# Fitting an antibody to a lipocalin-like protein

How can one binder suit a surface where acidic side chains, exposed backbone and small hydrophobic patches lie close together? Polar groups need partners when they give up water, while nonpolar groups need a snug cover. This loop-rich site belongs to a lipocalin-like domain-containing protein from the Pseudomonas fluorescens group, and the binder is an antibody Fv. All structures and outcomes here are computed predictions, not measurements.

Target: MKLTNPSQTLKPLVCELIGAWRLIEYSVVPLSSPTKHHPLGTRPEGLIIYEQHFMAVHIAGNPLATTAIARQPMAYSGHYTYDERNAVITHHIQLSTYEAWANTDQCRHISIEGNRLQLRSVNPITQDDQAVHATLVWEKQA

Starting binder: VH: QVQLQQSDAELVKPGASVKISCKASGYTFTDYHIHWVKQKPEQGLEWIGYIDPGDGDTKYNEKFKGKATLTADKSSSTAYMQLNSLTSEDSAVYFCKMIQKGYWGQGTTLTVSS VL: DIVMTQSQKFMSTSLGNRVSVTCKASQNIYNLLAWFQQKPGQSPKTLIYSASNRHSGVPDRFTGSGSGTDFTLTINNVQSEDLAEYFCQQLLIIPYTFGGGTKLEIK

A model of the two together, with the target as the first chain:
């Protein structure tokens, strides 16, 4: 069996990003605890769209969640830039339902393997005033 | 407009308790935590704790466990901080605040004097 | 607890100048740092969140920079209304500790 060296895996190209992706996993790990949580449960719903210059995302909330952030939808849009060397995508957010992100940059570690896209927080994000690292896994739509 | 309106200044005797209120308006009260901060002249700012008004969950700075008790009333959109067994060391200005929205209450001055 | 250190207690400057207020964390806090302005007799006002993002209504002459352990609030073109005390706060892990403050005087 041949093992692929991760450092030799093709870094995502912008053309691989173009299109629509369905959310299949939303997980967080708090800085205060090693325990992984799924704020949107086992069947999260969301859509992220990349076109050549713009991106948009909409993630449905869980209306039965006990916390306010998990109940509310998250949607934002703007431009993006991609640093191929470091595999970091930056969302230059213009509009956001989460007001603190409007007109800010949000950096994500990005990887693409087959039809799966992973976006992972570079800096911790804040959820319910607690720092977490978030990982979102997306699947390409036909 | 988001506002956090705090109760008036208090002058109390040592050993008493006091309950400071923080009434929120301009947003959905249960959507954000309310944090409490102590400020003494010359000694700066200390974070006391927060409450989630949605389910009543609280987190405290260990220094204030037993001293402060945080509660919230959804029907009046009001958070409360009770301070027990007051001493002169509790004399300070107390603020409520929101981190996510970046707003501060106007402060409540507590003077503990015999 | 994470110790936040503002090494300059007082700073003095003239109108139109540029000043830099520094804040050092005792451990990596990534970009989870906020800056506040407190004018005499008033409650604090949020200036910067997440190290570099200006809060709504804050003039663009206020900029935040840094990550990890070393952070800077820069005030360009200092105005008379910038007479205040400036505090940092870390928001990584409770207790969410504050720096000791830096008082800015304007000659």
């Amino acid at each position: 069996m041949k093992l692929t060296n991760p450092s030799q895996t093709l870094k995502p190209l912008v053309c691989e990003l173009i299109g629509a992706w369905r959310l299949i996993e939303y997980s967080v790990v708090p800085l205060s605890s090693p325990t992984k949580h799924h704020p949107l449960g086992t069947r999260p719903e969301g859509l992220i769209i990349y076109e050549q210059h713009f991106m948009a995302v909409h993630i449905a909330g869980n209306p039965l969640a006990t916390t306010a952030i998990a109940r509310q939808p998250m949607a934002y849009s703007g431009h993006y830039t991609y640093d191929e060397r470091n595999a970091v995508i930056t969302h230059h957010i213009q509009l956001s339902t989460y007001e603190a992100w409007a007109n800010t940059d949000q950096c994500r570690h990005i990887s693409i393997e087959g039809n799966r896209l992973q976006l992972r927080s570079v800096n911790p994000i804040t959820q319910d005033d607690q720092a977490v690292h978030a990982t979102l896994v997306w699947e390409k739509q036909a | 407009q988001v506002q956090l309106q705090q109760s008036d200044a208090e002058l109390v005797k040592p050993g008493a308790s006091v309950k400071i209120s923080c009434k929120a308006s301009g947003y959905t009260f249960t959507d954000y935590h309310i944090h409490w901060v102590k400020q003494k002249p010359e000694q700066g700012l200390e974070w006391i704790g927060y409450i989630d008004p949605g389910d009543g969950d609280t987190k405290y700075n260990e220094k204030f466990k037993g001293k402060a008790t945080l509660t919230a009333d959804k029907s009046s959109s009001t958070a409360y901080m009770q301070l027990n067994s007051l001493t002169s060391e509790d004399s300070a200005v107390y603020f409520c605040k929101m981190i996510q929205k970046g707003y501060w209450g106007q402060g409540t001055t507590l003077t503990v004097s015999s | 607890d994470i110790v936040m250190t503002q090494s300059q207690k007082f700073m003095s400057t003239s109108l139109g100048n540029r000043v830099s207020v520094t804040c050092k964390a005792s451990q990596n806090i990534y970009n989870l740092l906020a800056w506040f302005q407190q004018k005499p007799g008033q409650s604090p006002k949020t200036l910067i969140y997440s190290a570099s993002n200006r809060h709504s209504g804050v003039p663009d002459r206020f900029t935040g920079s840094g990550s990890g352990t070393d952070f800077t609030l820069t005030i360009n073109n200092v105005q008379s209304e910038d007479l205040a005390e400036y505090f940092c706060q870390q928001l990584l892990i409770i207790p969410y500790t504050f720096g000791g403050g830096t008082k800015l005087e304007i000659k």

Numbering is sequential along each chain. Binder residues are marked HC (heavy chain) or LC (light chain), and unmarked residues are the target's. The baseline is the best design so far.

## Variant 1

Q: Could you tell me whether HC H33P improves affinity?

A: No, predicted affinity drops sharply. HC His33 lies against target Asp128 and Asp129, hydrogen-bonding to Asp129 and the Asp128 backbone. Proline cannot donate such bonds and may distort the loop, although the variant has no reliable pose to confirm this.

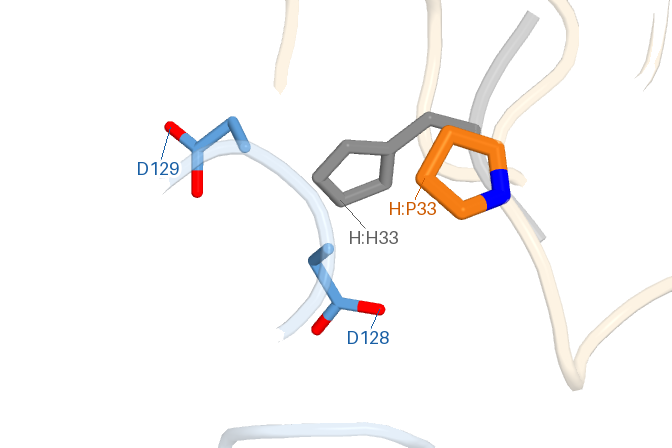
HC H33P, with the old side chain gray, the new one orange, and target Asp128 and Asp129 blue. Throughout, dashed lines are the polar contacts of just the one model drawn; the text follows the consensus of the predictions, so the two can differ.

## Variant 2

Q: Is the binder improved by LC Y49R?

A: It appears not; modelled binding worsens. The framework residue LC Tyr49 hydrogen-bonds to the backbone of target Ala100. Arginine touches Ala100 without that bond, and the bond from HC Asp31 to Gln72 also disappears. A rigid ring may position its donor better than a flexible chain does.

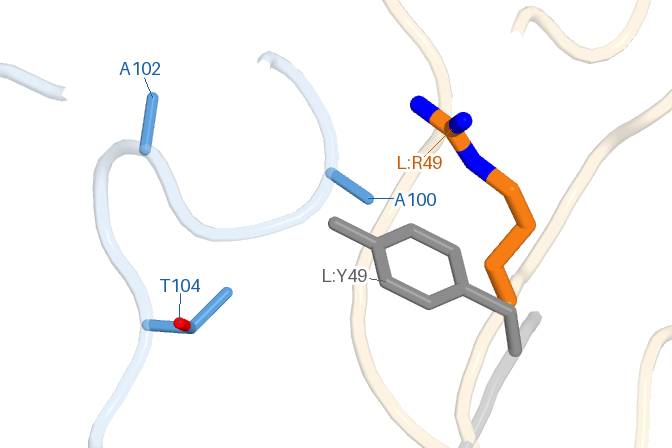
LC Y49R with target Ala100, Ala102 and Thr104.

## Variant 3

Q: Would LC N31L bind more weakly than the baseline, or more strongly?

A: Much more weakly, by prediction. LC Asn31 rests against target Asn123, and the leucine variant cannot be placed with confidence. A hydrocarbon may be a poor neighbor for that polar amide.

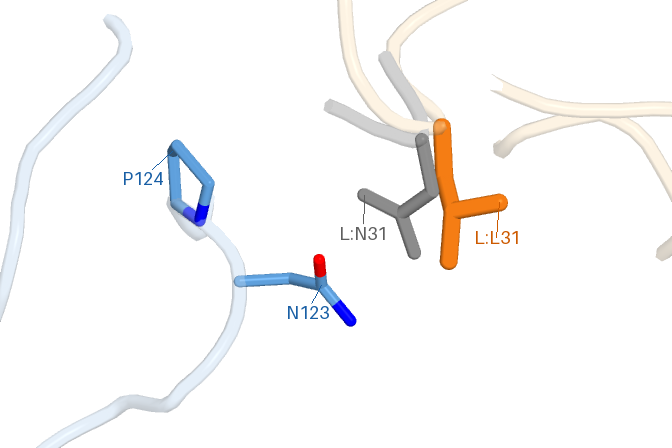
LC N31L with target Asn123 and Pro124.

## Variant 4

Q: Does HC D55E + HC K101N + LC N53S improve affinity?

A: No, computed affinity falls steeply. In the baseline, HC Asp55 grazes target Thr66, HC Lys101 forms a salt bridge with Glu99, and LC Asn53 contacts Thr104. The variant has no dependable pose. Removing the lysine's charge is a plausible cost, but no mutation can be singled out.

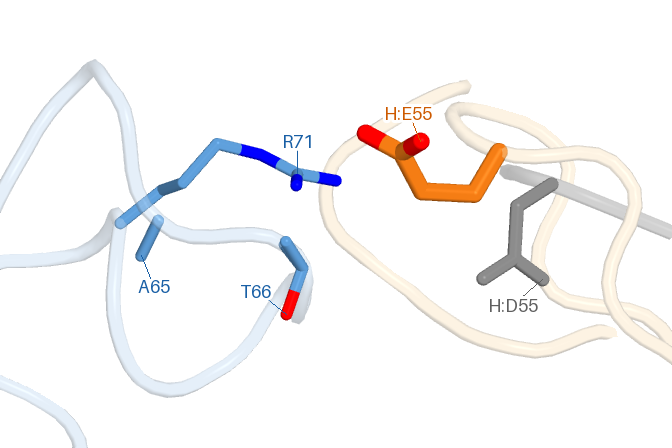
HC D55E with target Ala65, Thr66 and Arg71.

## Variant 5

Q: Is the binder improved by HC D52N?

A: It appears so; predicted binding strengthens. HC Asp52 has no consistent target contact, whereas asparagine brushes Thr66 and Thr67. HC Asp31 trades its Gln72 hydrogen bond for a salt bridge with Arg71, while HC His33 loses its bond to Asp129 and HC Gln100 its packing against Tyr98. Removing a charge while keeping the shape may let the heavy chain settle more favorably. HC D52N joins the baseline.

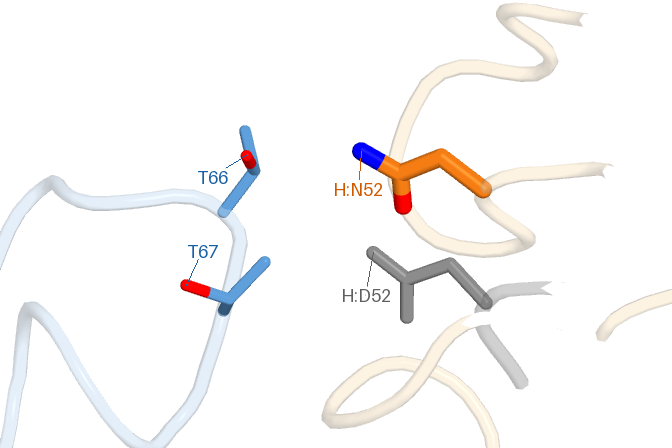
HC D52N with target Thr66 and Thr67.

## Variant 6

Q: Would HC Q100E weaken binding or strengthen it?

A: Weaken it, the prediction suggests. HC Gln100 contacts target Ile69 and hydrogen-bonds to Asp129. Glutamate instead bonds to and lies against Tyr98, while HC His33 regains its Asp129 bond. Replacing an amide donor with a negative charge probably suits the acidic loop poorly.

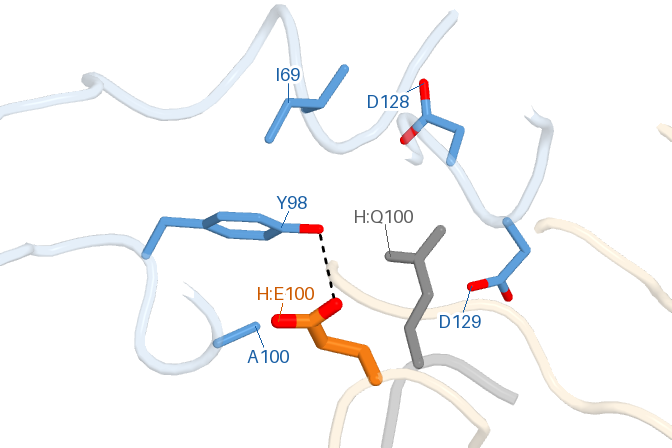
HC Q100E with target Ile69, Tyr98 and Asp129.

## Variant 7

Q: Can you tell me whether HC D31Q raises affinity?

A: No, predicted affinity is about steady. HC Asp31 meets target Ala68 through packing and a backbone-to-backbone hydrogen bond, and pairs with Arg71. Glutamine only skims Ala68. Gains elsewhere may compensate: HC Gln100 against Tyr98, LC Asn31 against Asn123, and HC Lys101 bridging to Glu99. The baseline keeps aspartate.

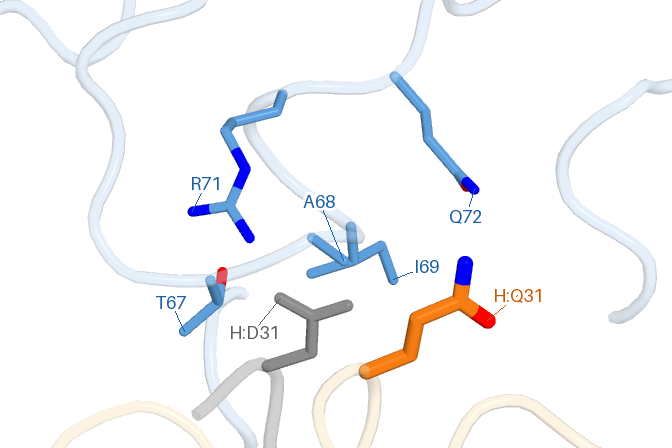
HC D31Q with target Ala68, Arg71 and Gln72.

## Variant 8

Q: Is the binder improved by HC I99V + LC Y30M + LC L32K?

A: It appears not; modelled binding is far worse. In the baseline, HC Ile99 grazes target Asp129, LC Tyr30 covers Asn123 and Pro124, and LC Leu32 lightly touches Pro124, Thr126 and Ala131. Losing a ring and adding a charge near Pro124 could both hurt, but the mutations come together and yield no trustworthy pose.

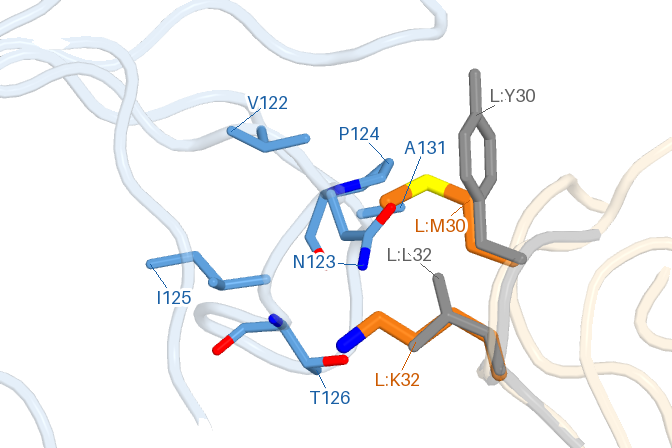
LC Y30M + LC L32K, laid onto the baseline's pose, with target Asn123, Pro124, Thr126 and Ala131.

## Variant 9

Q: Would LC L32P bind more weakly or more strongly?

A: Far more weakly, as computed, with no convincing pose. LC Leu32 makes only glancing contact with target Pro124, Thr126 and Ala131, so the likelier cost is proline's constraint on the binder's loop.

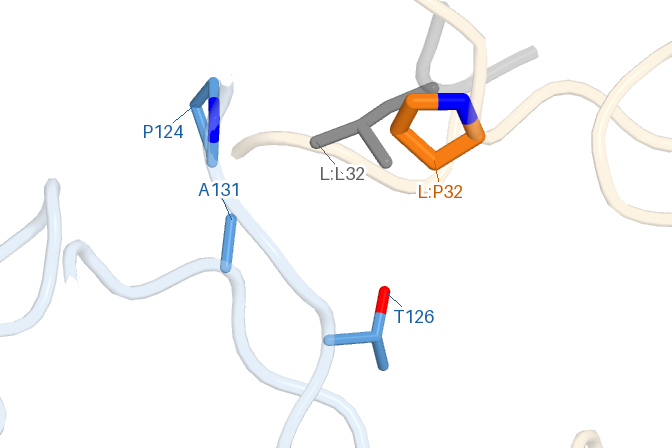
LC L32P with target Pro124, Thr126 and Ala131.

## Variant 10

Q: Does LC L32Q improve affinity?

A: No, expected affinity stays roughly level. In place of leucine's light contacts, glutamine sits against target Pro124 and bonds to its backbone. LC Tyr30 gains contact with His133, LC Asn31 with Asn123, and LC Tyr49 bonds to the Ala100 backbone. The cost of taking an amide out of water may cancel these gains. Leucine stays.

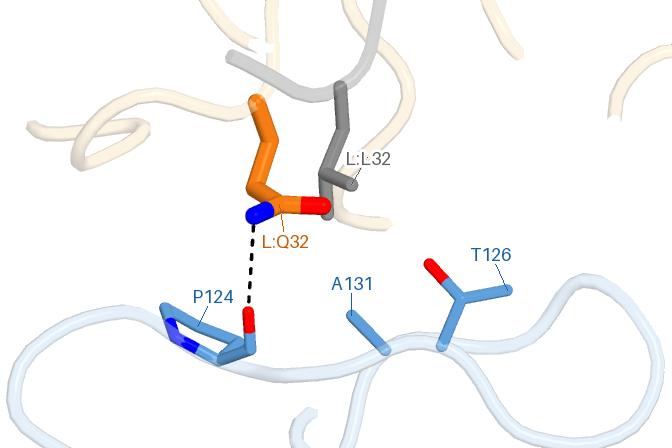
LC L32Q with target Pro124, Thr126 and Ala131.

## Variant 11

Q: Is the binder improved by LC I93L?

A: It appears so; computed binding strengthens. LC Ile93 makes no lasting contact, but leucine reaches target Leu31 and Ser32. Moving the branch farther from the backbone seems to fit this patch better. HC Lys101 also regains its Glu99 salt bridge, and LC Asn31 and LC Leu32 settle against Asn123 and Pro124, respectively. LC I93L is carried forward.

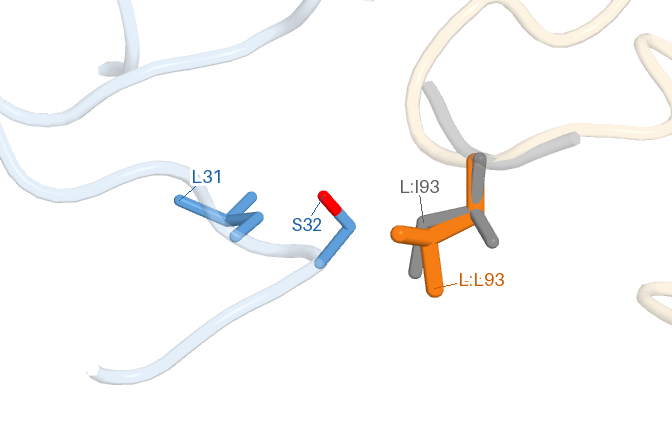
LC I93L with target Leu31 and Ser32.

## Variant 12

Q: Would HC Q100K make binding weaker or stronger?

A: Weaker, by prediction. Although lysine might seem a natural partner for target Asp129, it gives up glutamine's bond there to touch and hydrogen-bond to Tyr98. The Glu99 bridge and the packing of LC Asn31 and LC Leu32 are lost. Since both charges fare worse, the neutral amide probably fits better.

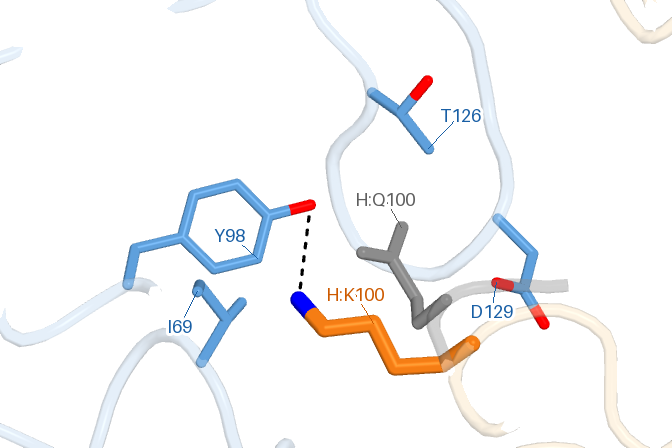
HC Q100K with target Ile69, Tyr98, Thr126 and Asp129.

## Variant 13

Q: Could you say whether LC L91I improves affinity?

A: No, modelled affinity drops. LC Leu91 just reaches target Ala131, while isoleucine just reaches Thr126. These faint contacts do not explain the loss.

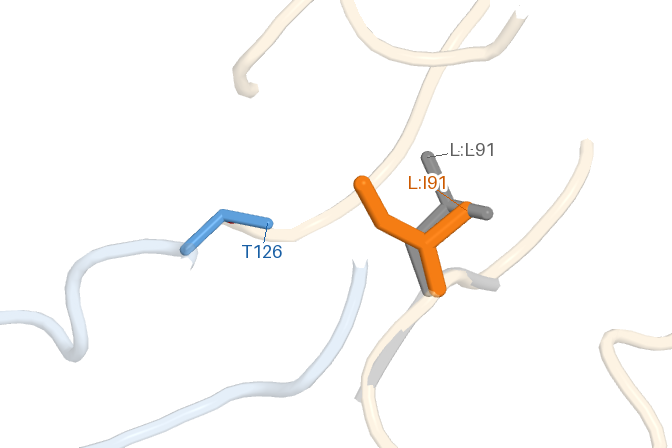
LC L91I with target Thr126.

## Variant 14

Q: Is the binder improved by HC K59E?

A: It appears not; predicted binding worsens. HC Lys59 has no regular target partner, and glutamate only brushes Gln130. HC Asp55 gains contact with Thr66, but the Glu99 bridge and the packing of LC Asn31 and LC Leu32 disappear, suggesting an indirect cost.

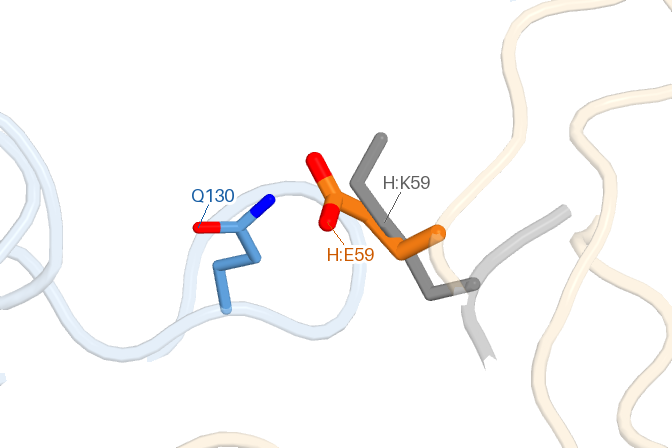
HC K59E with target Gln130.

## Variant 15

Q: Would HC H33N + HC K59E + LC I94F bind more weakly or more strongly?

A: More strongly, the prediction indicates. HC Asn33 loses histidine's packing but keeps the bond to the target's Asp128 backbone and adds one to Asp129. Where LC Ile94 has no stable contact, phenylalanine lies against Ser32 and Gln130, and its backbone bonds to Ser32. HC Glu59 grazes Ser33.

Elsewhere, HC Asp31 gains a backbone bond with Ala68, HC Asp55 meets Thr66, and HC Ile99 meets Asp129. The Glu99 bridge and the packing of LC Asn31 and LC Leu32 are lost. Because HC K59E alone is unfavorable, the compact donor, the new ring or both probably supply the gain. All three mutations enter the baseline.

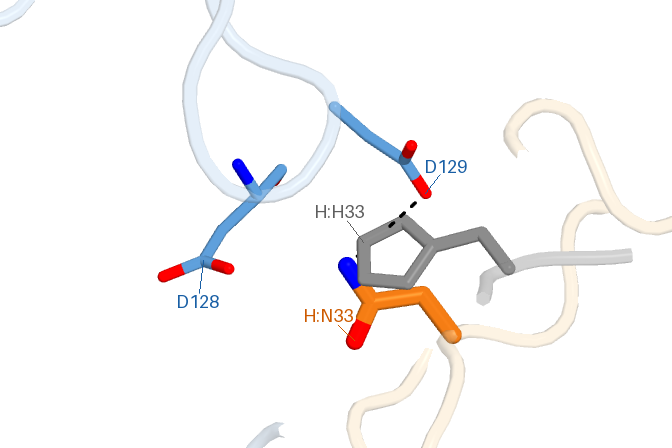
HC H33N with target Asp128 and Asp129.

## Variant 16

Q: Does HC D31Q improve affinity on this baseline?

A: No, predicted affinity drops. Glutamine still contacts target Ala68 but loses the backbone bond and the Arg71 salt bridge, and HC Ile99 no longer presses against Asp129. No new contacts appear, which may explain why a mutation tolerated in variant 7 is costly here.

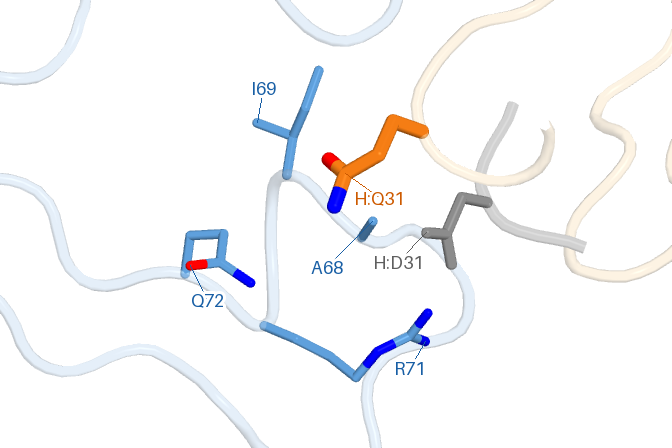
HC D31Q with target Ala68, Ile69, Arg71 and Gln72.

## What this target wants

The best design is variant 15, which carries HC H33N + HC D52N + HC K59E + LC I93L + LC I94F. It is predicted to bind far better than the start, with a confidently modelled interface.

Final binder: VH: QVQLQQSDAELVKPGASVKISCKASGYTFTDYNIHWVKQKPEQGLEWIGYINPGDGDTEYNEKFKGKATLTADKSSSTAYMQLNSLTSEDSAVYFCKMIQKGYWGQGTTLTVSS VL: DIVMTQSQKFMSTSLGNRVSVTCKASQNIYNLLAWFQQKPGQSPKTLIYSASNRHSGVPDRFTGSGSGTDFTLTINNVQSEDLAEYFCQQLLLFPYTFGGGTKLEIK

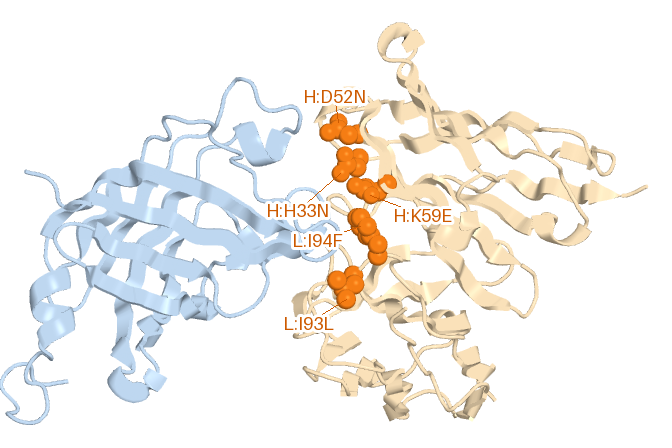
The final complex, with the target pale blue, the binder pale orange and the changed side chains as orange spheres.

The predictions favor neutral hydrogen-bonding side chains around target Asp128, Asp129 and Gln130, supplied by HC Asn33, HC His35, HC Tyr50 and LC Tyr96, with HC Ile99 packed alongside. They also favor an acid at HC 31, facing Arg71, and an amide at HC 52, which bonds to Thr66 in the final design.

On the light chain, they favor hydrophobic and aromatic cover: LC Tyr30 over target Asn123 and Pro124, LC Leu92 and LC Leu93 against Leu31, and LC Phe94 against Ser32 and Gln130. Shape appears to matter, since leucine outperforms isoleucine at both LC 91 and LC 93.

The predictions argue against proline at HC 33 or LC 32, either charge at HC 100, leucine at LC 31 and arginine at LC 49. Extra contacts alone do not ensure a better design, and a mutation tolerated on one baseline can be costly on another.